# Varying a minibinder against biotin carboxyl carrier protein

The target is the biotin carboxyl carrier protein of acetyl-CoA carboxylase, which shuttles biotin between the enzyme's active sites. The binding site spans several strands and their neighbouring loops, and the binder is a helical protein of 93 residues. All structures and outcomes here are computed predictions, with no binding measured.

Target sequence: MSQQPSQHTIQAPFPGVFYRRPAPDQAPFVEPGQRVEADTVIGLIEVMKQFCELKAEAAGTIVSIEVEDEAVVEAGQPLAILETAP

Starting binder: QSVFAQFVEVVAREKTKEAVFDFVREHAGDKEFNRYMALFFKALKEKDYDEALRVLEEALGGDKAAVEKLLLYIAENGGPESGRIILARLRAQ

Structure prediction before any mutation:
Amino acid sequence: MSQQPSQHTIQAPFPGVFYRRPAPDQAPFVEPGQRVEADTVIGLIEVMKQFCELKAEAAGTIVSIEVEDEAVVEAGQPLAILETAP
Amino acid sequence: QSVFAQFVEVVAREKTKEAVFDFVREHAGDKEFNRYMALFFKALKEKDYDEALRVLEEALGGDKAAVEKLLLYIAENGGPESGRIILARLRAQ
């Protein structure tokens, strides 16, 4: 039962504009297939021109990014799927 | 006083990154606040400034002074064209 990989959904903590990269001409913070730790920055959320780093909050491998760069997101909206090992 | 009106007061008074994020994090569970924030950001992204103004007026219960307060903050803090355009539309009403 507990030997199967688990999926963890990284959700938007509050509404804002989601950015996959630190600047338009830079690579995304993370890509599908990439290993991350709990403190790995996976994106930014902008609220009223202020930016907050979003961290993975768990160790694992990025399965997918669920929203496009610069998407308006709502609190609780899935941003990324993370596969964690038992 | 609505959660959105409280947000306007915090943003206008504190004008800091920490105050903004602390507030939105604390109130992320408030569905009306969440919805109005998302609607406003979508209107800004689409440059639909009439819709942006409509959303703010609805969220703030027609309190034009509160609407103006938020728009002044936006105009001063990195959204100068959007804030100024919407503010001009508010003042022309």
């Amino acid at each position: 039962m507990s030997q199967q990989p688990s999926q963890h959904t990284i959700q938007a903590p509050f509404p804002g504009v989601f950015y996959r990269r630190p600047a338009p001409d830079q690579a995304p913070f993370v890509e599908p297939g990439q290993r991350v730790e709990a403190d790995t920055v996976i994106g930014l959320i902008e609220v009223m021109k202020q930016f907050c780093e979003l961290k993975a909050e768990a160790a694992g491998t990025i399965v997918s990014i669920e929203v496009e760069d610069e998407a308006v997101v709502e609190a609780g909206q899935p941003l990324a799927i993370l596969e964690t090992a038992p | 006083q609505s959660v959105f009106a409280q947000f306007v007061e915090v943003v206008a008074r504190e004008k800091t990154k920490e105050a903004v994020f602390d507030f939105v994090r604390e109130h992320a569970g408030d569905k009306e606040f969440n919805r109005y924030m998302a609607l406003f950001f979508k209107a800004l992204k689409e440059k639909d400034y009439d819709e942006a103004l409509r959303v703010l007026e609805e969220a703030l219960g027609g309190d034009k002074a509160a609407v103006e307060k938020l728009l002044l903050y936006i105009a001063e803090n990195g959204g100068p064209e959007s804030g100024r355009i919407i503010l001009a539309r508010l003042r022309a009403q």

In the starting model, binder helix 2 lies against target F14, V47 and Q50 to C52, while helix 3 covers target P15, G16 and V72. Helices 1, 3 and 5 surround target M48.

Mutations are always in the binder. Each variant is compared with its parent, the best design so far, and its mutations are kept only if it becomes the new parent.

## N34F and F40H

Binder N34 rests on target P15 and A75 and hydrogen-bonds to the A75 backbone, while binder F40 touches target M48. With both replaced, the variant scores far below the parent.

It has no reliable pose. Phenylalanine cannot make the hydrogen bond, and histidine is a more polar neighbour for methionine, so either could be responsible.

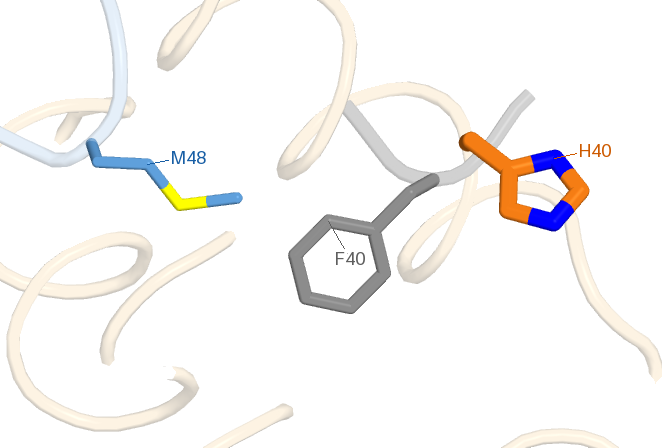
F40H laid onto the parent's pose beside target M48, with the old side chain gray, the new one orange and target residues blue. Here and below, any dashes link polar atoms that lie close in one sampled model; the text goes by what most predictions agree on, which may be fewer bonds.

## K42F

K42, on binder helix 3, only grazes target V72. Phenylalanine here leaves the modelled interaction about the same.

The ring does settle against target V72, a reminder that an added contact need not improve a design.

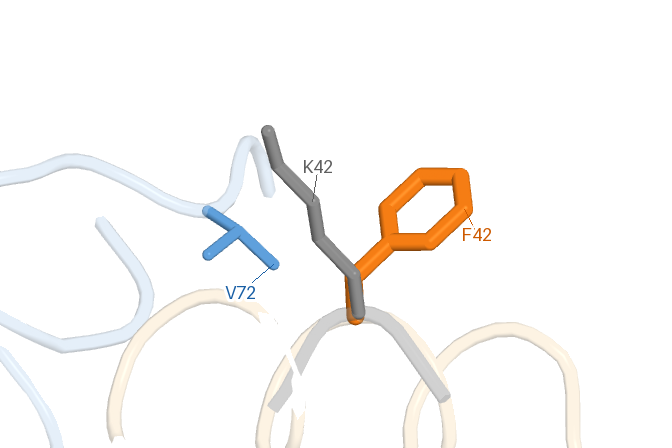
K42F beside target V72.

## F7H and A28K

Binder F7 touches target M48, and binder A28, in a loop, touches target F14. The double variant is predicted to bind much more weakly.

Its placement is uncertain. Both mutations put polar groups beside hydrophobic target side chains, a plausible cost that cannot be assigned to either alone.

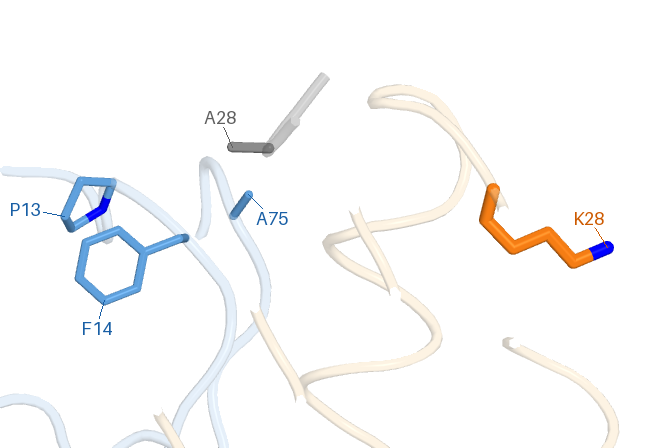
A28K laid onto the parent's pose near target P13, F14 and A75.

## V24A and K42R

Binder V24 lies against target F14, and binder K42 brushes target V72. This variant scores about level with the parent.

Both new residues keep those contacts. Elsewhere, binder F33 reaches target P15, and binder Y73 touches target M48 and hydrogen-bonds to its backbone, while binder M37 and I74 lose that methionine. The gains and losses may cancel.

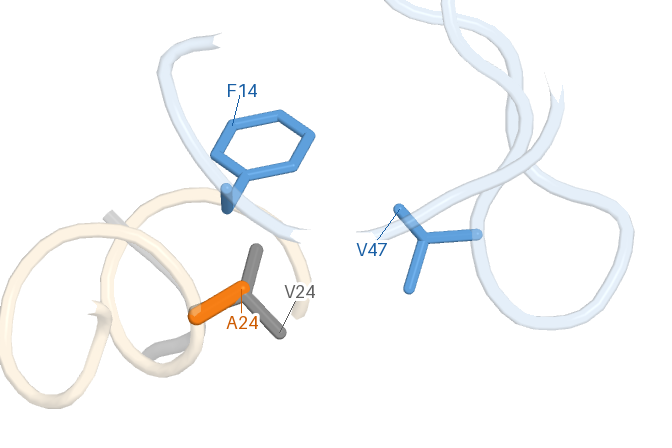
V24A with target F14 and V47.

## V24I and N34Q

Each mutation adds a carbon, one where binder V24 meets target F14 and one where binder N34 meets target P15 and A75. The modelled interaction gets much weaker.

No dependable pose emerges. Glutamine may overshoot the backbone hydrogen bond, or the branched isoleucine may fit poorly.

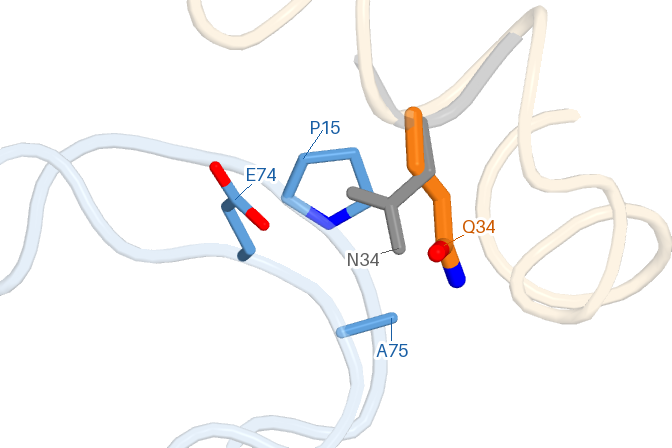
N34Q laid onto the parent's pose near target P15, E74 and A75.

## M37F

Binder M37 reaches from helix 3 to target P15 and M48. With phenylalanine in its place, the variant scores below the parent.

The new contacts are uncertain, but a rigid ring may not fit a space that flexible methionine can follow.

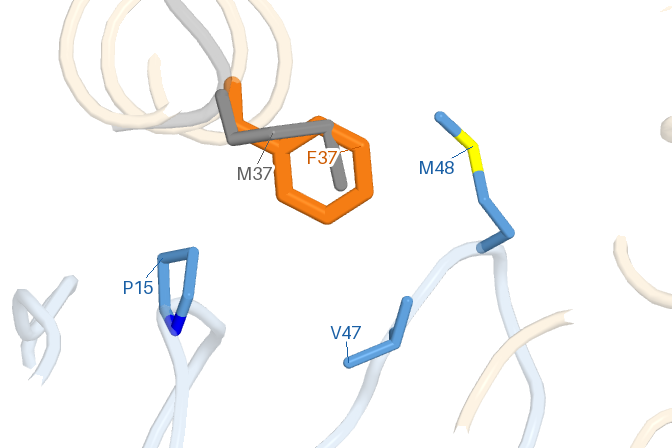
M37F with target P15, V47 and M48.

## R25W and A28Y

Binder R25 and A28 both touch target F14. When both become aromatic, the design is predicted to bind far more weakly.

The binder cannot be placed with confidence. Aromatic rings can pair well with phenylalanine, but these may crowd it.

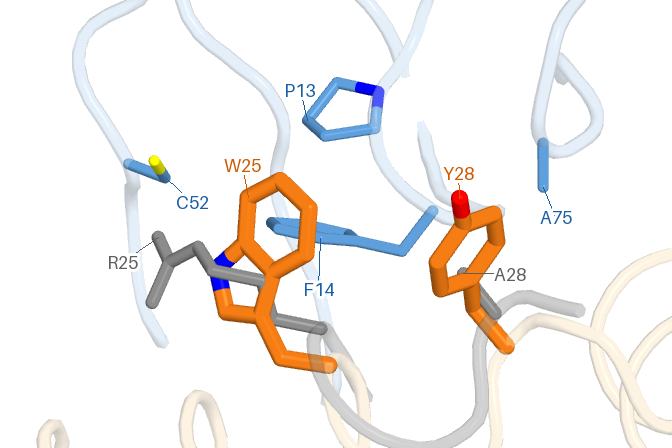
R25W and A28Y with target P13, F14, C52 and A75.

## V24M and N34T

Binder V24 contacts target F14, and binder N34 hydrogen-bonds to the backbone of target A75 next to P15. With methionine and threonine, the modelled interaction gets weaker.

The pose is unreliable. Threonine may be too short for the hydrogen bond, although this pair cannot separate the two mutations.

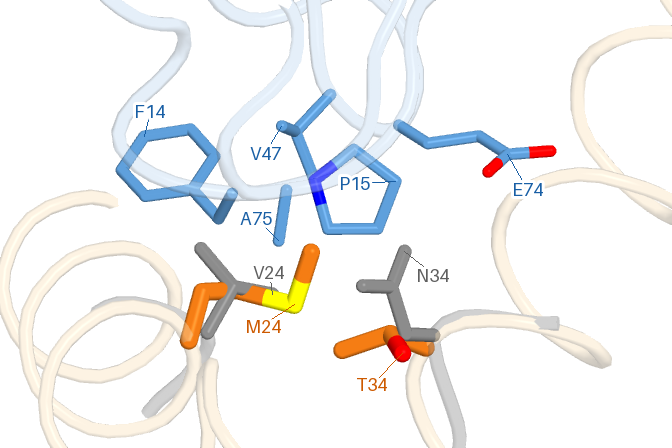
V24M and N34T with target F14, P15, V47, E74 and A75.

## K42R and I74V

Binder K42 skims target V72, while I74 on binder helix 5 rests against target M48. Predicted binding is essentially unchanged.

Arginine makes fuller contact with target V72, and valine hardly reaches target M48. These conservative changes may offset each other, or each may matter little.

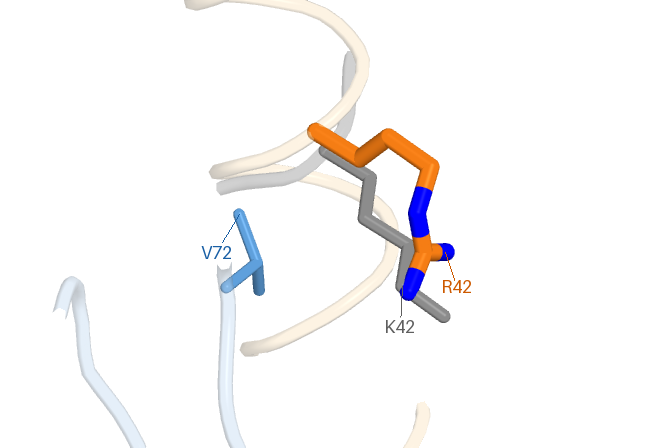
K42R beside target V72.

## V20W and F21Y

Binder V20 touches target V47, and binder F21 nestles among target F14, V47, Q50, F51 and C52. Enlarging both gives a variant that scores far below the parent.

There is no trustworthy pose. Tryptophan may be too bulky, or the tyrosine hydroxyl may find no room in a closely surrounded position.

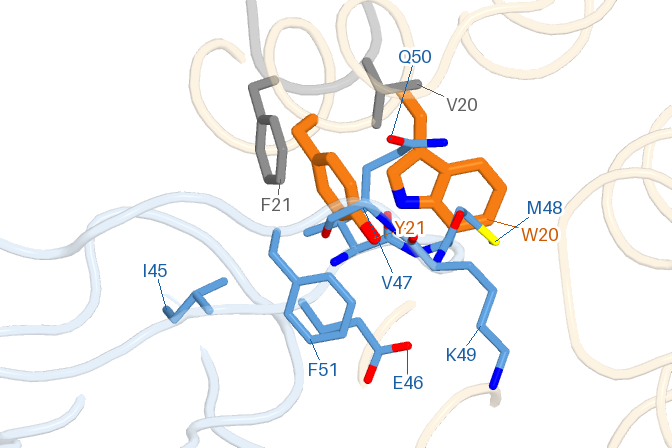
V20W and F21Y laid onto the parent's pose along target I45 to F51.

## V24L and A28Q

Binder V24 and A28 share target F14 as a partner. The variant is predicted to bind more weakly.

Leucine keeps target F14 and adds V47, but binder V20 loses its contact with that valine. Glutamine meets target P13 instead of F14. The rearrangement appears to give up more than it gains.

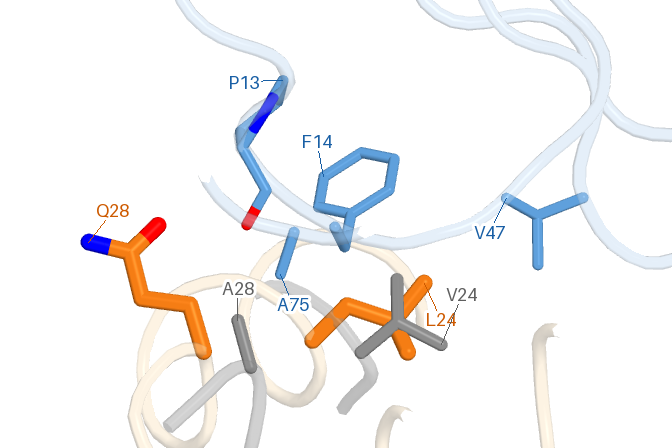
V24L and A28Q with target P13, F14, V47 and A75.

## V24D and F41W

Binder V24 sits on target F14, while binder F41 spans target P15, G16, V47, M48 and V72. Here the modelled interaction becomes far weaker.

No clear pose remains. Burying aspartate's charge would be costly, and tryptophan may overfill the middle of the site.

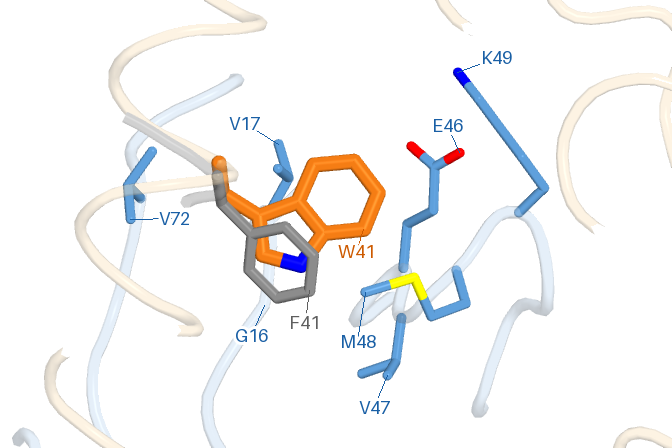
F41W with target G16, V17, E46 to K49 and V72.

## V20M and V24M

Binder V20 and V24, a turn apart on helix 2, touch target V47 and F14 respectively. With methionine at both, the variant scores far above the parent and takes its place.

Binder M20 reaches target V47, M48 and Q50, and binder M24 reaches target F14, P15 and V47. Binder Y73 also meets target M48, and the backbone of binder N77 hydrogen-bonds to target Q50. Long, flexible side chains probably fill space that the valines left open, though the credit belongs to the pair.

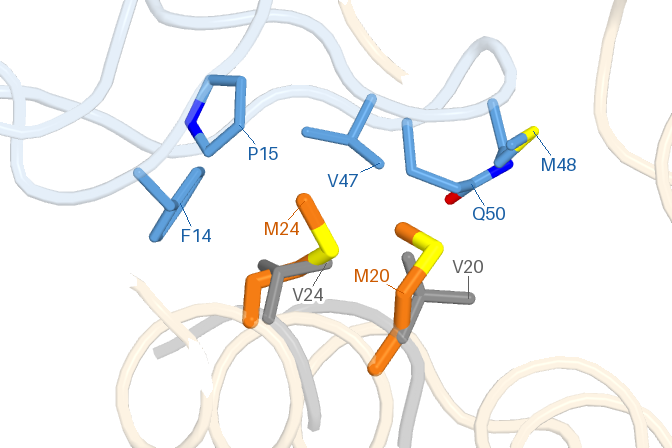
V20M and V24M with target F14, P15, V47, M48 and Q50.

## M20V and N34F

In the new parent, binder M20 contacts target V47, M48 and Q50, and binder N34 contacts target P15. This variant is predicted to bind much more weakly.

Valine holds no stable contact with the target. Phenylalanine meets target F14 and P15, but binder M24 and F41 lose that proline, and binder F40 loses target M48. Shorter reach at position 20 and crowding at 34 could both contribute.

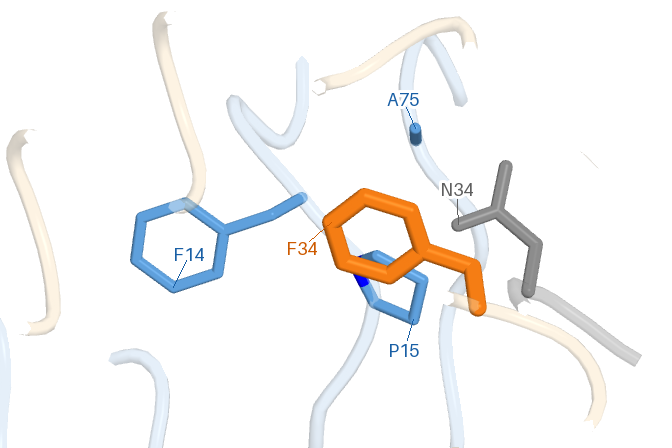
N34F with target F14, P15 and A75.

## F21D and I74F

Binder F21 lies among target F14, V47 and Q50 to C52, and binder I74 borders target M48. The variant scores far below the parent.

Its pose is unresolved. Trading a well-packed ring for a small charged group is a likely cause, though added bulk at position 74 may also hurt.

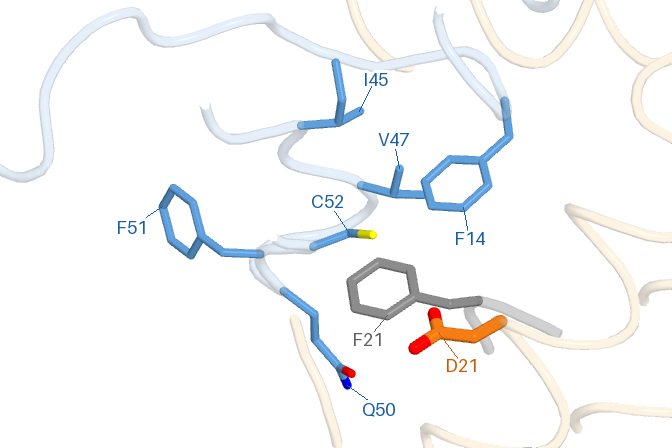
F21D with target F14, I45, V47 and Q50 to C52.

## M20D and M24S

Together, binder M20 and M24 cover target F14, P15, V47, M48 and Q50. With aspartate and serine, the modelled interaction gets far weaker.

The binder finds no convincing placement, as might be expected when short polar side chains face a largely hydrophobic patch.

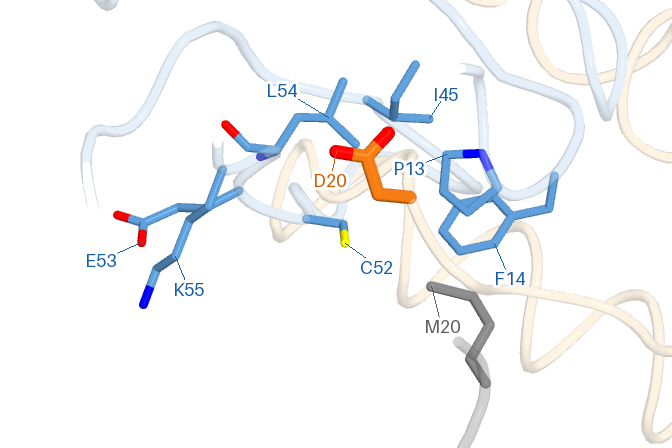
M20D laid onto the parent's pose, with target P13, F14, I45 and C52 to K55.

## N34T

Binder N34, against target P15, now changes alone. The variant is predicted to bind more weakly.

Threonine keeps the proline contact, but binder F41 loses target V72. Branching close to the backbone may nudge helix 3. This suggests that N34T also contributed to the earlier result with V24M.

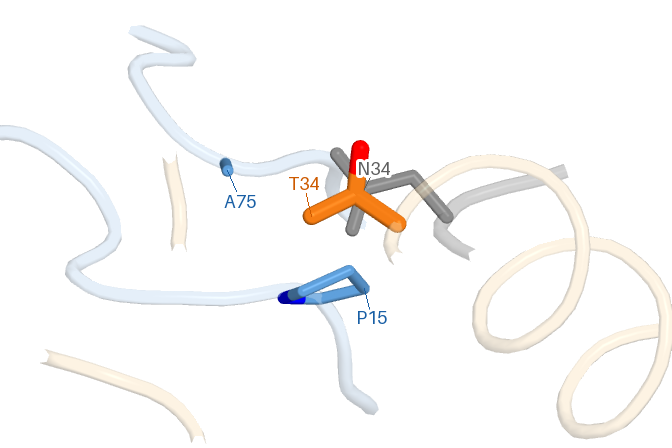
N34T with target P15 and A75.

## F41I

Binder F41 touches target P15, G16, V17, V47, M48 and V72. With isoleucine, the design is predicted to bind far more tightly and becomes the parent.

Isoleucine keeps only target P15, G16 and V47, while binder K45 picks up target V17. Binder M24 loses target P15, binder M37 loses target M48, and binder N77 loses its hydrogen bond. The contacts alone do not explain the gain, though a smaller side chain may let the helix seat more comfortably.

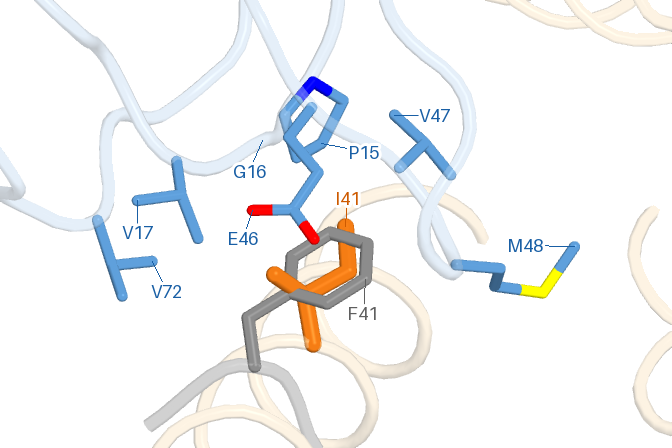
F41I with target P15 to V17, E46 to M48 and V72.

## What this target wants from a binder

The best design carries V20M, V24M and F41I. It scores far above the start, and its interface is predicted with confidence.

Final binder: QSVFAQFVEVVAREKTKEAMFDFMREHAGDKEFNRYMALFIKALKEKDYDEALRVLEEALGGDKAAVEKLLLYIAENGGPESGRIILARLRAQ

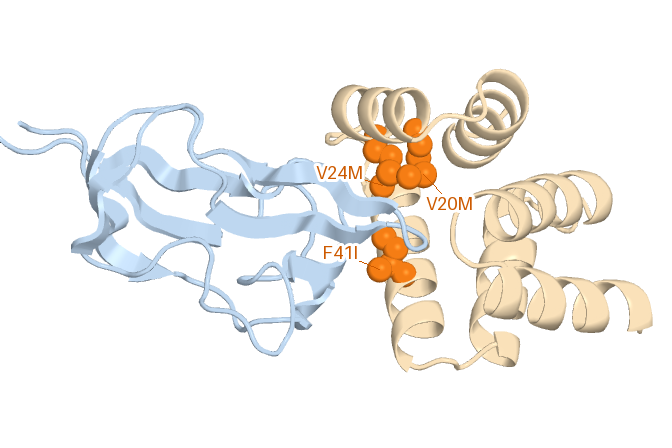
The final complex, with the target pale blue, the binder pale orange and side chains that differ from the start as orange spheres.

The predictions favor a hydrophobic face on binder helix 2, with F21 flanked by flexible methionines at 20 and 24, covering target F14, V47 and Q50. Nearby, binder K17 hydrogen-bonds to the backbone of target F51, although no variant tests it.

On helix 3, they favor asparagine at 34 and methionine at 37 against target P15, and isoleucine over phenylalanine at 41 against target P15, G16 and V47. Target M48 is enclosed by the aromatic and aliphatic side chains of binder F7, F40, L44, L70, Y73 and I74. Binder position 42 tolerates lysine, arginine or phenylalanine.

The predictions argue against phenylalanine at 37 and threonine at 34, each tested alone. Paired mutations also suggest avoiding polar or charged replacements in the hydrophobic core of the interface, and larger aromatic rings where the fit is already close.